Engineer: The target is a bacterial isochorismatase hydrolase: MTDLKTLRSLSGLPPEPASLSGSGLVMIDLQNTYREGVMRLEGVEPAIREAQALLERARNAGIPVFHVRHDAGPGSPYDLTAAIGQISDEVAPREGEPVITKAYPSSFVGTDLQAQLEAAGVKDVILAGFMTHMCVNSTARSAFNLGFRPTVVASATATRALPGPDGATVPAAAVQAASLAALGDLFAVVAPDAAAIRG

The starting nanobody, numbered sequentially along its chain, is: QVQLQESGGGLVEAGGSLRLSCLGSGLISRFMTVGWFRQAPGKEREFVASIFTDVPDTNYADSVKGRFTISRDNAKNTVYLQMSSLKPEDTAVYYCAGNRFSGPRVWGQGTQVTVSS

Predicted complex (target, then binder):
Amino acid sequence: MTDLKTLRSLSGLPPEPASLSGSGLVMIDLQNTYREGVMRLEGVEPAIREAQALLERARNAGIPVFHVRHDAGPGSPYDLTAAIGQISDEVAPREGEPVITKAYPSSFVGTDLQAQLEAAGVKDVILAGFMTHMCVNSTARSAFNLGFRPTVVASATATRALPGPDGATVPAAAVQAASLAALGDLFAVVAPDAAAIRG
Amino acid sequence: QVQLQESGGGLVEAGGSLRLSCLGSGLISRFMTVGWFRQAPGKEREFVASIFTDVPDTNYADSVKGRFTISRDNAKNTVYLQMSSLKPEDTAVYYCAGNRFSGPRVWGQGTQVTVSS
């Protein structure tokens, strides 16, 4: 049995996921883009259901909720004028929940997300959405570097198989596990599922 | 940065055909998709068709389905819009655009298509 150390552990950073109360929920790119067509993710349907459950809990707790969506323009898989680019119905924004549009992987680049989180008094951010290795990853890293305390809800994320540097396929499960492990080394607490989020 | 240049526009009678070309100054494979848009006088620019640069998938606006075909030739670094069964309502300036996952969209300067009765 190996006792693996993380930079979080060696730095004395808390190992516990954020609690719902006192946190903000950031829903990242939960768009139909990832449910069909060329960008379809493995495990996307269970991940959306977990994100939906977490969203319902956040609304019932009355905490701030922020929806981020990616825009790559009309005719792309991230076309906000077409059905494919919409935030999925299961996690649709409500009145009073900001919707932030981004054109870069990090939800903070070229957006007002930081200002909105600060105005809401949020330091602990709970992250859910797509893709684990891309926008979730980039957003969590940005949030940490900006002084927020991110928690990623692993079961509310999904990814896909990618080519490795030797040309072999890296399976979606390996991309998922490695991406979350790397985030957990410093940038975020990785909660296994929504039940690990107290409150 | 890759620039896009349209060609092939002109005047054509209703029911006729025309092929538009979109040539990249650099590799169009640097875009996720390359697409065609059009703008009629007094109207907003609207999506027409798009193609992925590295898989065969395409998308079409409902108004052009069955009449327009988008394709690409990687060796010529060019995307084509084959327009058939043209109608007067297809009259517009046609723009080529490159969409990226990260960063701003790139537009061409446009080519005029005029369909006469």

Analyst: Every structure and binding effect here is a prediction, not a measurement.

Engineer: What does N99S do in the binder's CDR3?

Analyst: It gives a large predicted gain and becomes the baseline. Asn99 hydrogen-bonds to the backbone of target Pro74 and rests against Ser76, whereas Ser99 bonds to the target's Ala72 backbone. Binder Asn59 also gains a bond to target Gly75, while binder Asp57 leaves target Val38. The shorter side chain may let this target loop settle closer.

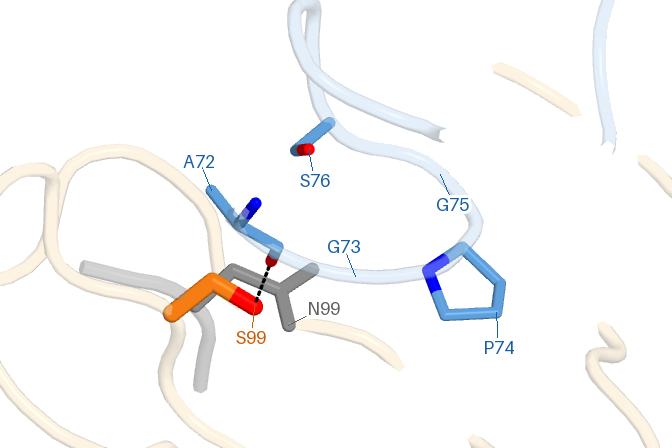
N99S beside target Ala72, Pro74 and Ser76, with the old side chain gray, the new one orange and target residues blue. These views use one predicted model apiece and draw its polar contacts as dashes; only those that persist from model to model count as bonds in the text.

Engineer: And F52Y/N59Q, in CDR2?

Analyst: The mutant scores above the baseline, so both swaps stay. Tyr52 keeps phenylalanine's contacts with target Val38 and Pro77, while Gln59 only grazes target Gly75, losing the hydrogen bond. These contacts don't explain the gain, and neither swap can be credited alone.

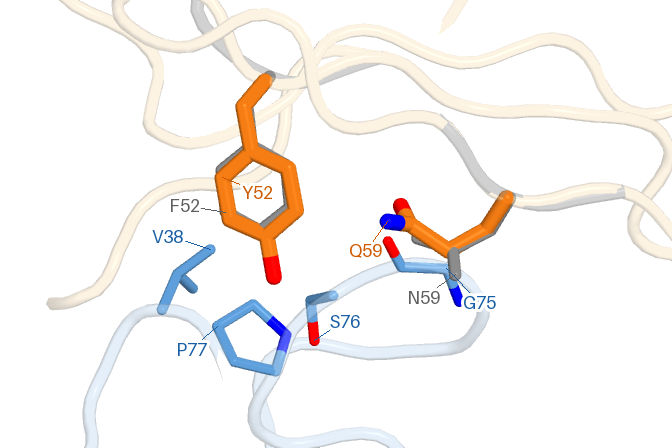
F52Y/N59Q with target Val38, Gly75 and Pro77.

Engineer: What about S50N, also in CDR2?

Analyst: It is far less likely to bind, by the model, with no reliable placement on the target. Ser50 lies against target Gly75 and hydrogen-bonds to its backbone. Glycine allows a close approach, which probably leaves too little room for asparagine.

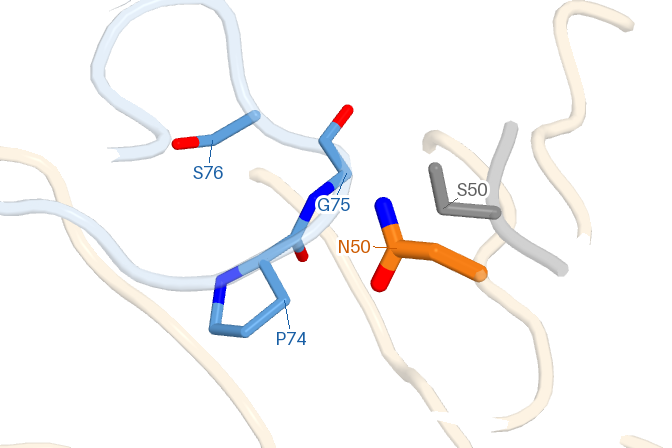
S50N near target Pro74, Gly75 and Ser76.

Engineer: How does S50E/G103A fare?

Analyst: It scores far below the baseline, and its pose is uncertain. Glutamate puts bulk and charge where Ser50 meets target Gly75. Binder Gly103, in CDR3, forms a backbone-to-backbone hydrogen bond with target Ala103, which an added methyl might disturb. Either swap could be responsible.

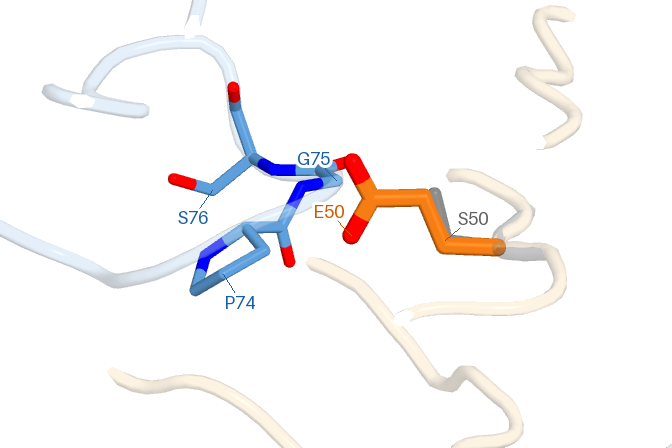
S50E laid onto the baseline's pose, by target Pro74, Gly75 and Ser76.

Engineer: What happens with F101Q/R105T in CDR3?

Analyst: A large predicted loss, without a dependable pose. Phe101 nestles among target His70, Tyr78, Pro105, Met134 and Cys135, and its backbone bonds to His70. Binder Arg105 only skims the target's Ala72 to Pro74. Losing the ring from a largely nonpolar pocket seems the likelier cause, though the swaps aren't separated.

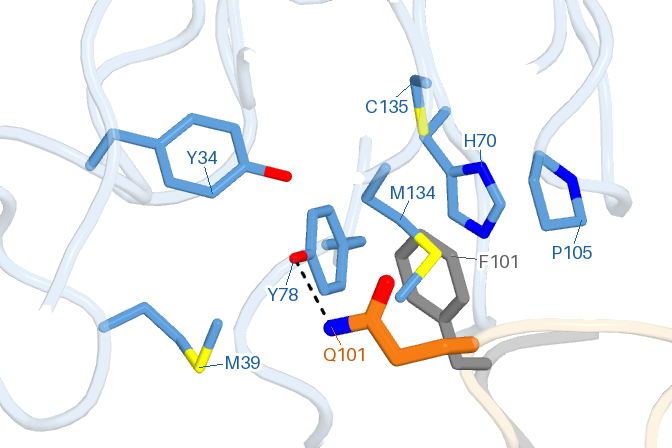
F101Q amid target His70, Tyr78, Pro105, Met134 and Cys135.

Engineer: And S102I, beside that phenylalanine?

Analyst: It is predicted to weaken binding. Ser102 touches target Pro105, and isoleucine reaches Tyr104 too. Binder Thr33 and Arg105 gain bonds to the target's Gly75 and Pro74 backbone, respectively. However, binder Phe101 loses target Cys135, and binder Gly103 loses its backbone bond, suggesting the extra bulk displaces CDR3.

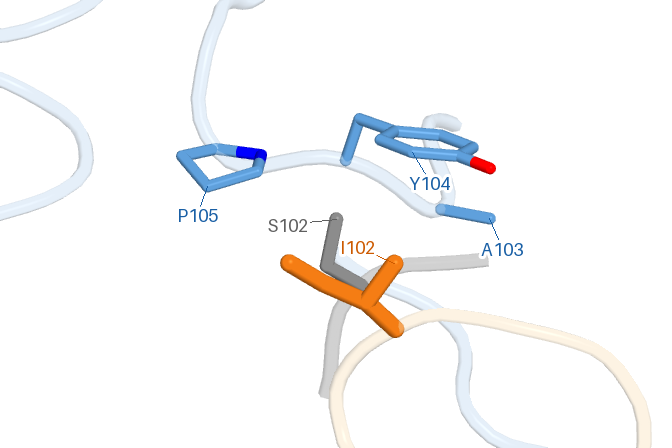
S102I with target Ala103, Tyr104 and Pro105.

Engineer: What does S50K do?

Analyst: It scores far below the baseline, and the model cannot dock it convincingly. Long, charged lysine presumably can't fit where serine's small hydroxyl meets the target's Gly75 backbone.

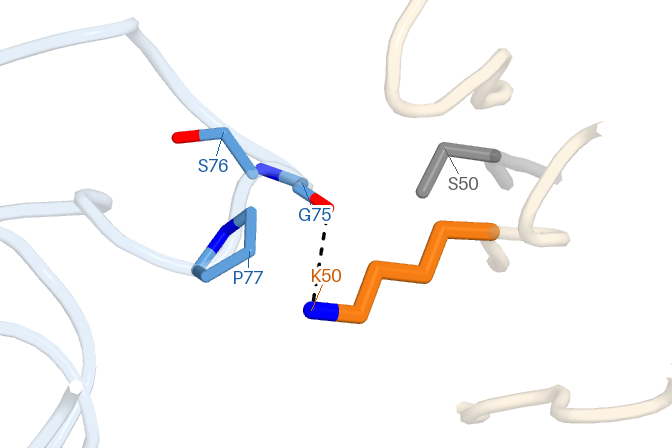
S50K beside target Gly75, Ser76 and Pro77.

Engineer: What about Y52F/S99N, restoring those starting residues?

Analyst: The predicted loss is large. Phe52 keeps tyrosine's contacts with target Val38 and Pro77. In this baseline Ser99 just brushes target Ala72 and Ser76; Asn99 regains its Pro74 bond and Ser76 contact, but binder Ser102 leaves target Pro105. Given the first mutant, I suspect position 99, where small size may matter more than a hydrogen bond.

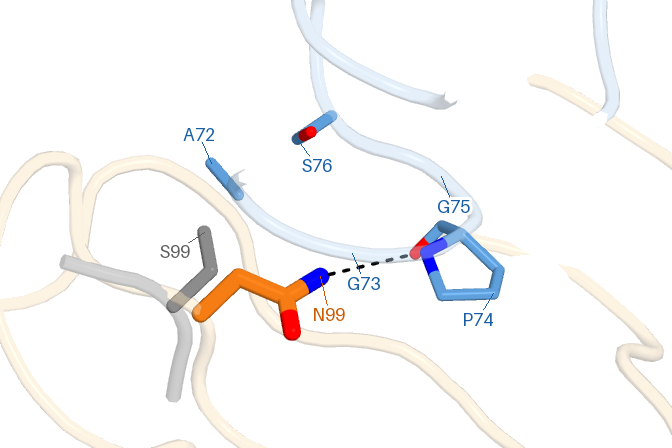
S99N against the target loop from Ala72 to Ser76.

Engineer: How about F101Y/G103R?

Analyst: The model finds it much less likely to bind and offers no trustworthy pose. Tyrosine adds a hydroxyl that Phe101's pocket may not accommodate, while arginine could crowd the binder's backbone bond to target Ala103. Their effects can't be told apart.

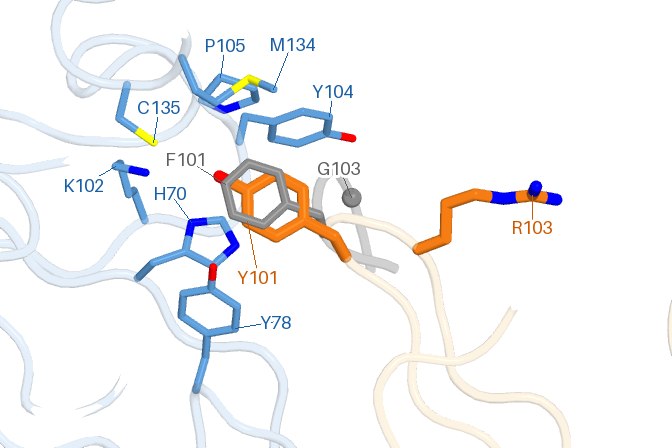
F101Y/G103R with target His70, Tyr78, Tyr104, Pro105 and Met134.

Engineer: And D57N/R105L, spanning CDR2 and CDR3?

Analyst: That is predicted to strengthen binding and becomes the baseline. Asp57, which rests on target Val38 in the outgoing baseline, gives way to an asparagine that hardly touches it. Leu105 skims target Ala72 and Gly73 as arginine does, but not Pro74. Removing charges near uncharged surface might help, though the contacts offer no clear explanation.

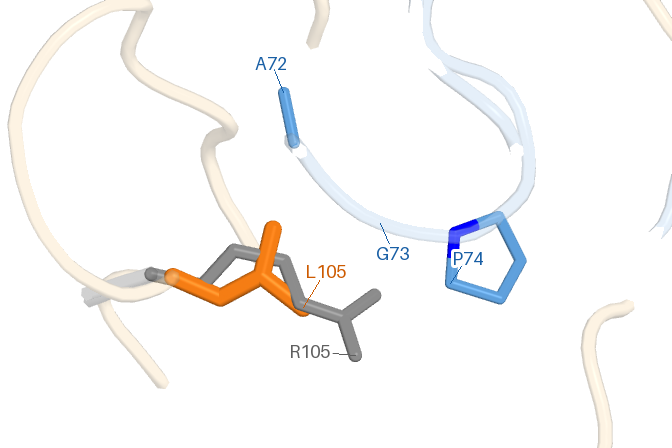
R105L near target Ala72, Gly73 and Pro74.

Engineer: What comes of N57F/G103F?

Analyst: A large predicted loss, with the binder's placement unresolved. Asn57 only grazes target Val38, whereas binder Gly103 holds the backbone bond to target Ala103. A ring replacing that glycine could obstruct the close approach, but Phe57 may contribute too.

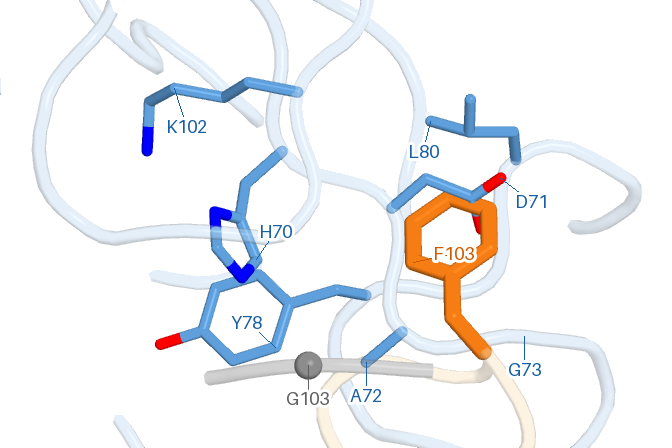
G103F laid onto the baseline's pose, near target His70, Ala72, Tyr78 and Lys102.

Engineer: What about T33S, in CDR1?

Analyst: It scores about level with the baseline, so Thr33 stays. Threonine lightly touches target Gly75, Ser76 and Pro77, and serine just Gly75 and Ser76. Binder Tyr52 picks up target Ser76, and binder Val55 meets target Val38, without net benefit. Threonine's methyl appears dispensable.

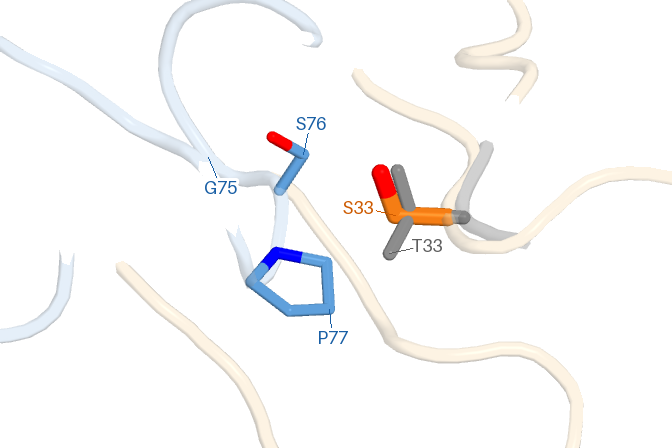
T33S beside target Gly75, Ser76 and Pro77.

Engineer: And T33N/S50M?

Analyst: This mutant falls far below the baseline's score. Asn33 sits more firmly on target Ser76 than threonine does. Met50 still contacts target Gly75 but cannot make serine's hydrogen bond. That fits the other position 50 results, although Asn33 may share the blame.

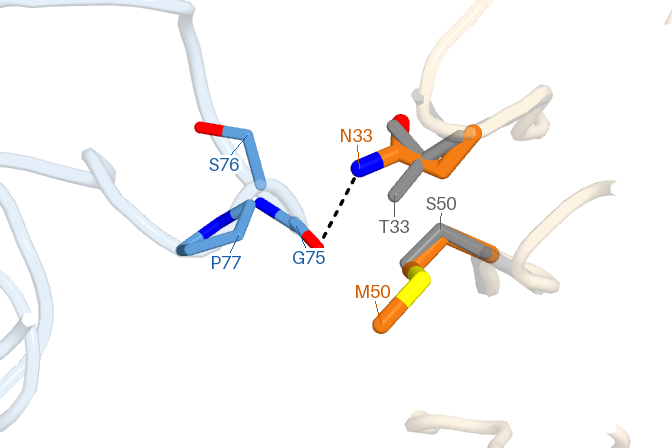
T33N/S50M with target Gly75, Ser76 and Pro77.

Engineer: What does S102R do?

Analyst: It is predicted to weaken binding greatly. Arginine lies against target Tyr104 and gives up serine's contact with Pro105. As with isoleucine, reaching Tyr104 doesn't pay, perhaps because a larger residue unseats CDR3.

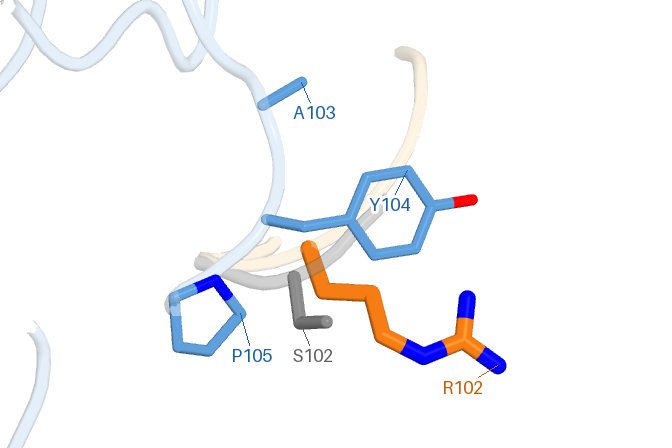
S102R by target Ala103, Tyr104 and Pro105.

Engineer: How does S50N/S102M compare?

Analyst: It is far less likely to bind, by the model, and has no credible pose. Both serines, against target Gly75 and Pro105 respectively, become bulkier residues. S50N alone already brings a large predicted loss, so this says little about methionine.

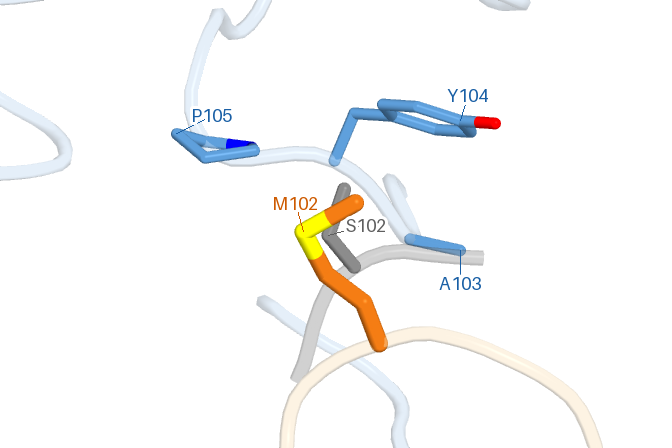
S102M near target Ala103, Tyr104 and Pro105.

Engineer: And T33V/F101L?

Analyst: The pair scores well below the baseline, a large drop. Val33 keeps threonine's light contacts. Leu101 retains the backbone bond to target His70 and touches Pro77 and Tyr78, but loses the packing against His70, Pro105, Met134 and Cys135. Binder Met32 also leaves target Pro77 and Tyr78. Leucine probably underfills the pocket, though valine's part isn't isolated.

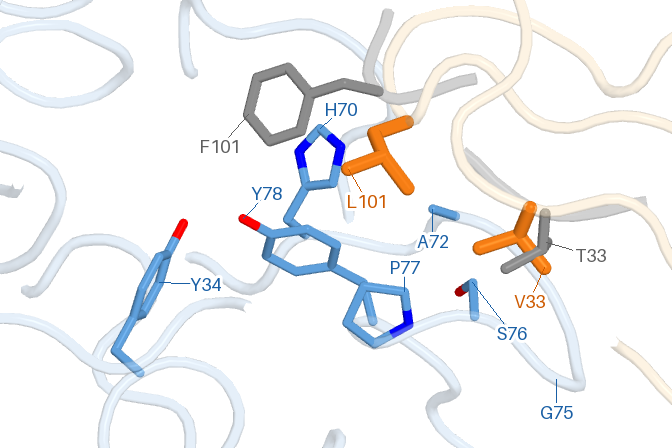
T33V/F101L with target His70, Gly75, Pro77 and Tyr78.

Engineer: What about Y52R/Q59D?

Analyst: The model predicts a large loss and settles on no firm pose. Arginine replaces the ring covering nonpolar target Val38 and Pro77, while aspartate brings a negative charge near the target's Gly75, which Gln59 brushes. Either could be unwelcome.

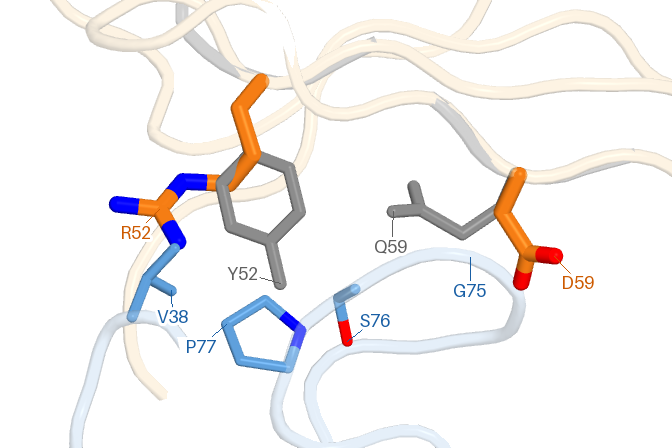
Y52R/Q59D laid onto the baseline's pose, by target Val38, Gly75 and Pro77.

Engineer: And Y52V/S102V?

Analyst: Predicted binding weakens sharply, and the pose is again unreliable. Val52 may be too short to span target Val38 and Pro77 as tyrosine does, while Val102 adds branching where serine meets target Pro105. The pairing leaves the cause open.

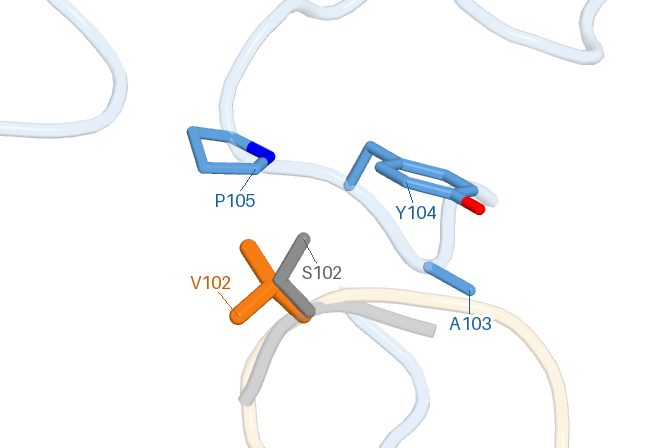
S102V beside target Ala103, Tyr104 and Pro105.

Engineer: Which design is best overall?

Analyst: The one carrying F52Y/D57N/N59Q/N99S/R105L, which scores far above the start and has a confidently predicted interface: QVQLQESGGGLVEAGGSLRLSCLGSGLISRFMTVGWFRQAPGKEREFVASIYTDVPNTQYADSVKGRFTISRDNAKNTVYLQMSSLKPEDTAVYYCAGSRFSGPLVWGQGTQVTVSS

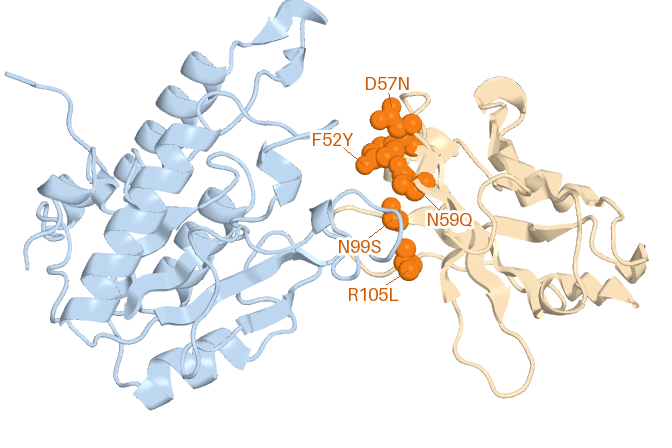
The final complex, with the target pale blue, the binder pale orange and the changed side chains as orange spheres.

Engineer: What does this target want from a binder?

Analyst: The predictions favor a close fit around the target's Pro74 to Tyr78 loop. Binder framework residues Phe37 and Phe47 cover Pro74, Met32 meets Pro77 and Tyr78, and an aromatic at binder position 52 spans Val38 and Pro77. Binder Phe101 fills the pocket lined by target His70, Tyr78, Pro105, Met134 and Cys135.

Around these, the model prefers small binder residues: Ser50 bonding to target Gly75, Ser99 beside the loop, Ser102 against target Pro105, and Gly103 pairing with the backbone of target Ala103. Neutral residues at binder positions 57 and 105 are favored as a pair, and position 33 accepts threonine or serine.

The predictions argue most directly against added bulk at binder positions 50, 99 and 102. Replacing Phe101, Gly103 or the ring at 52 also looks costly, though that evidence comes only from paired swaps.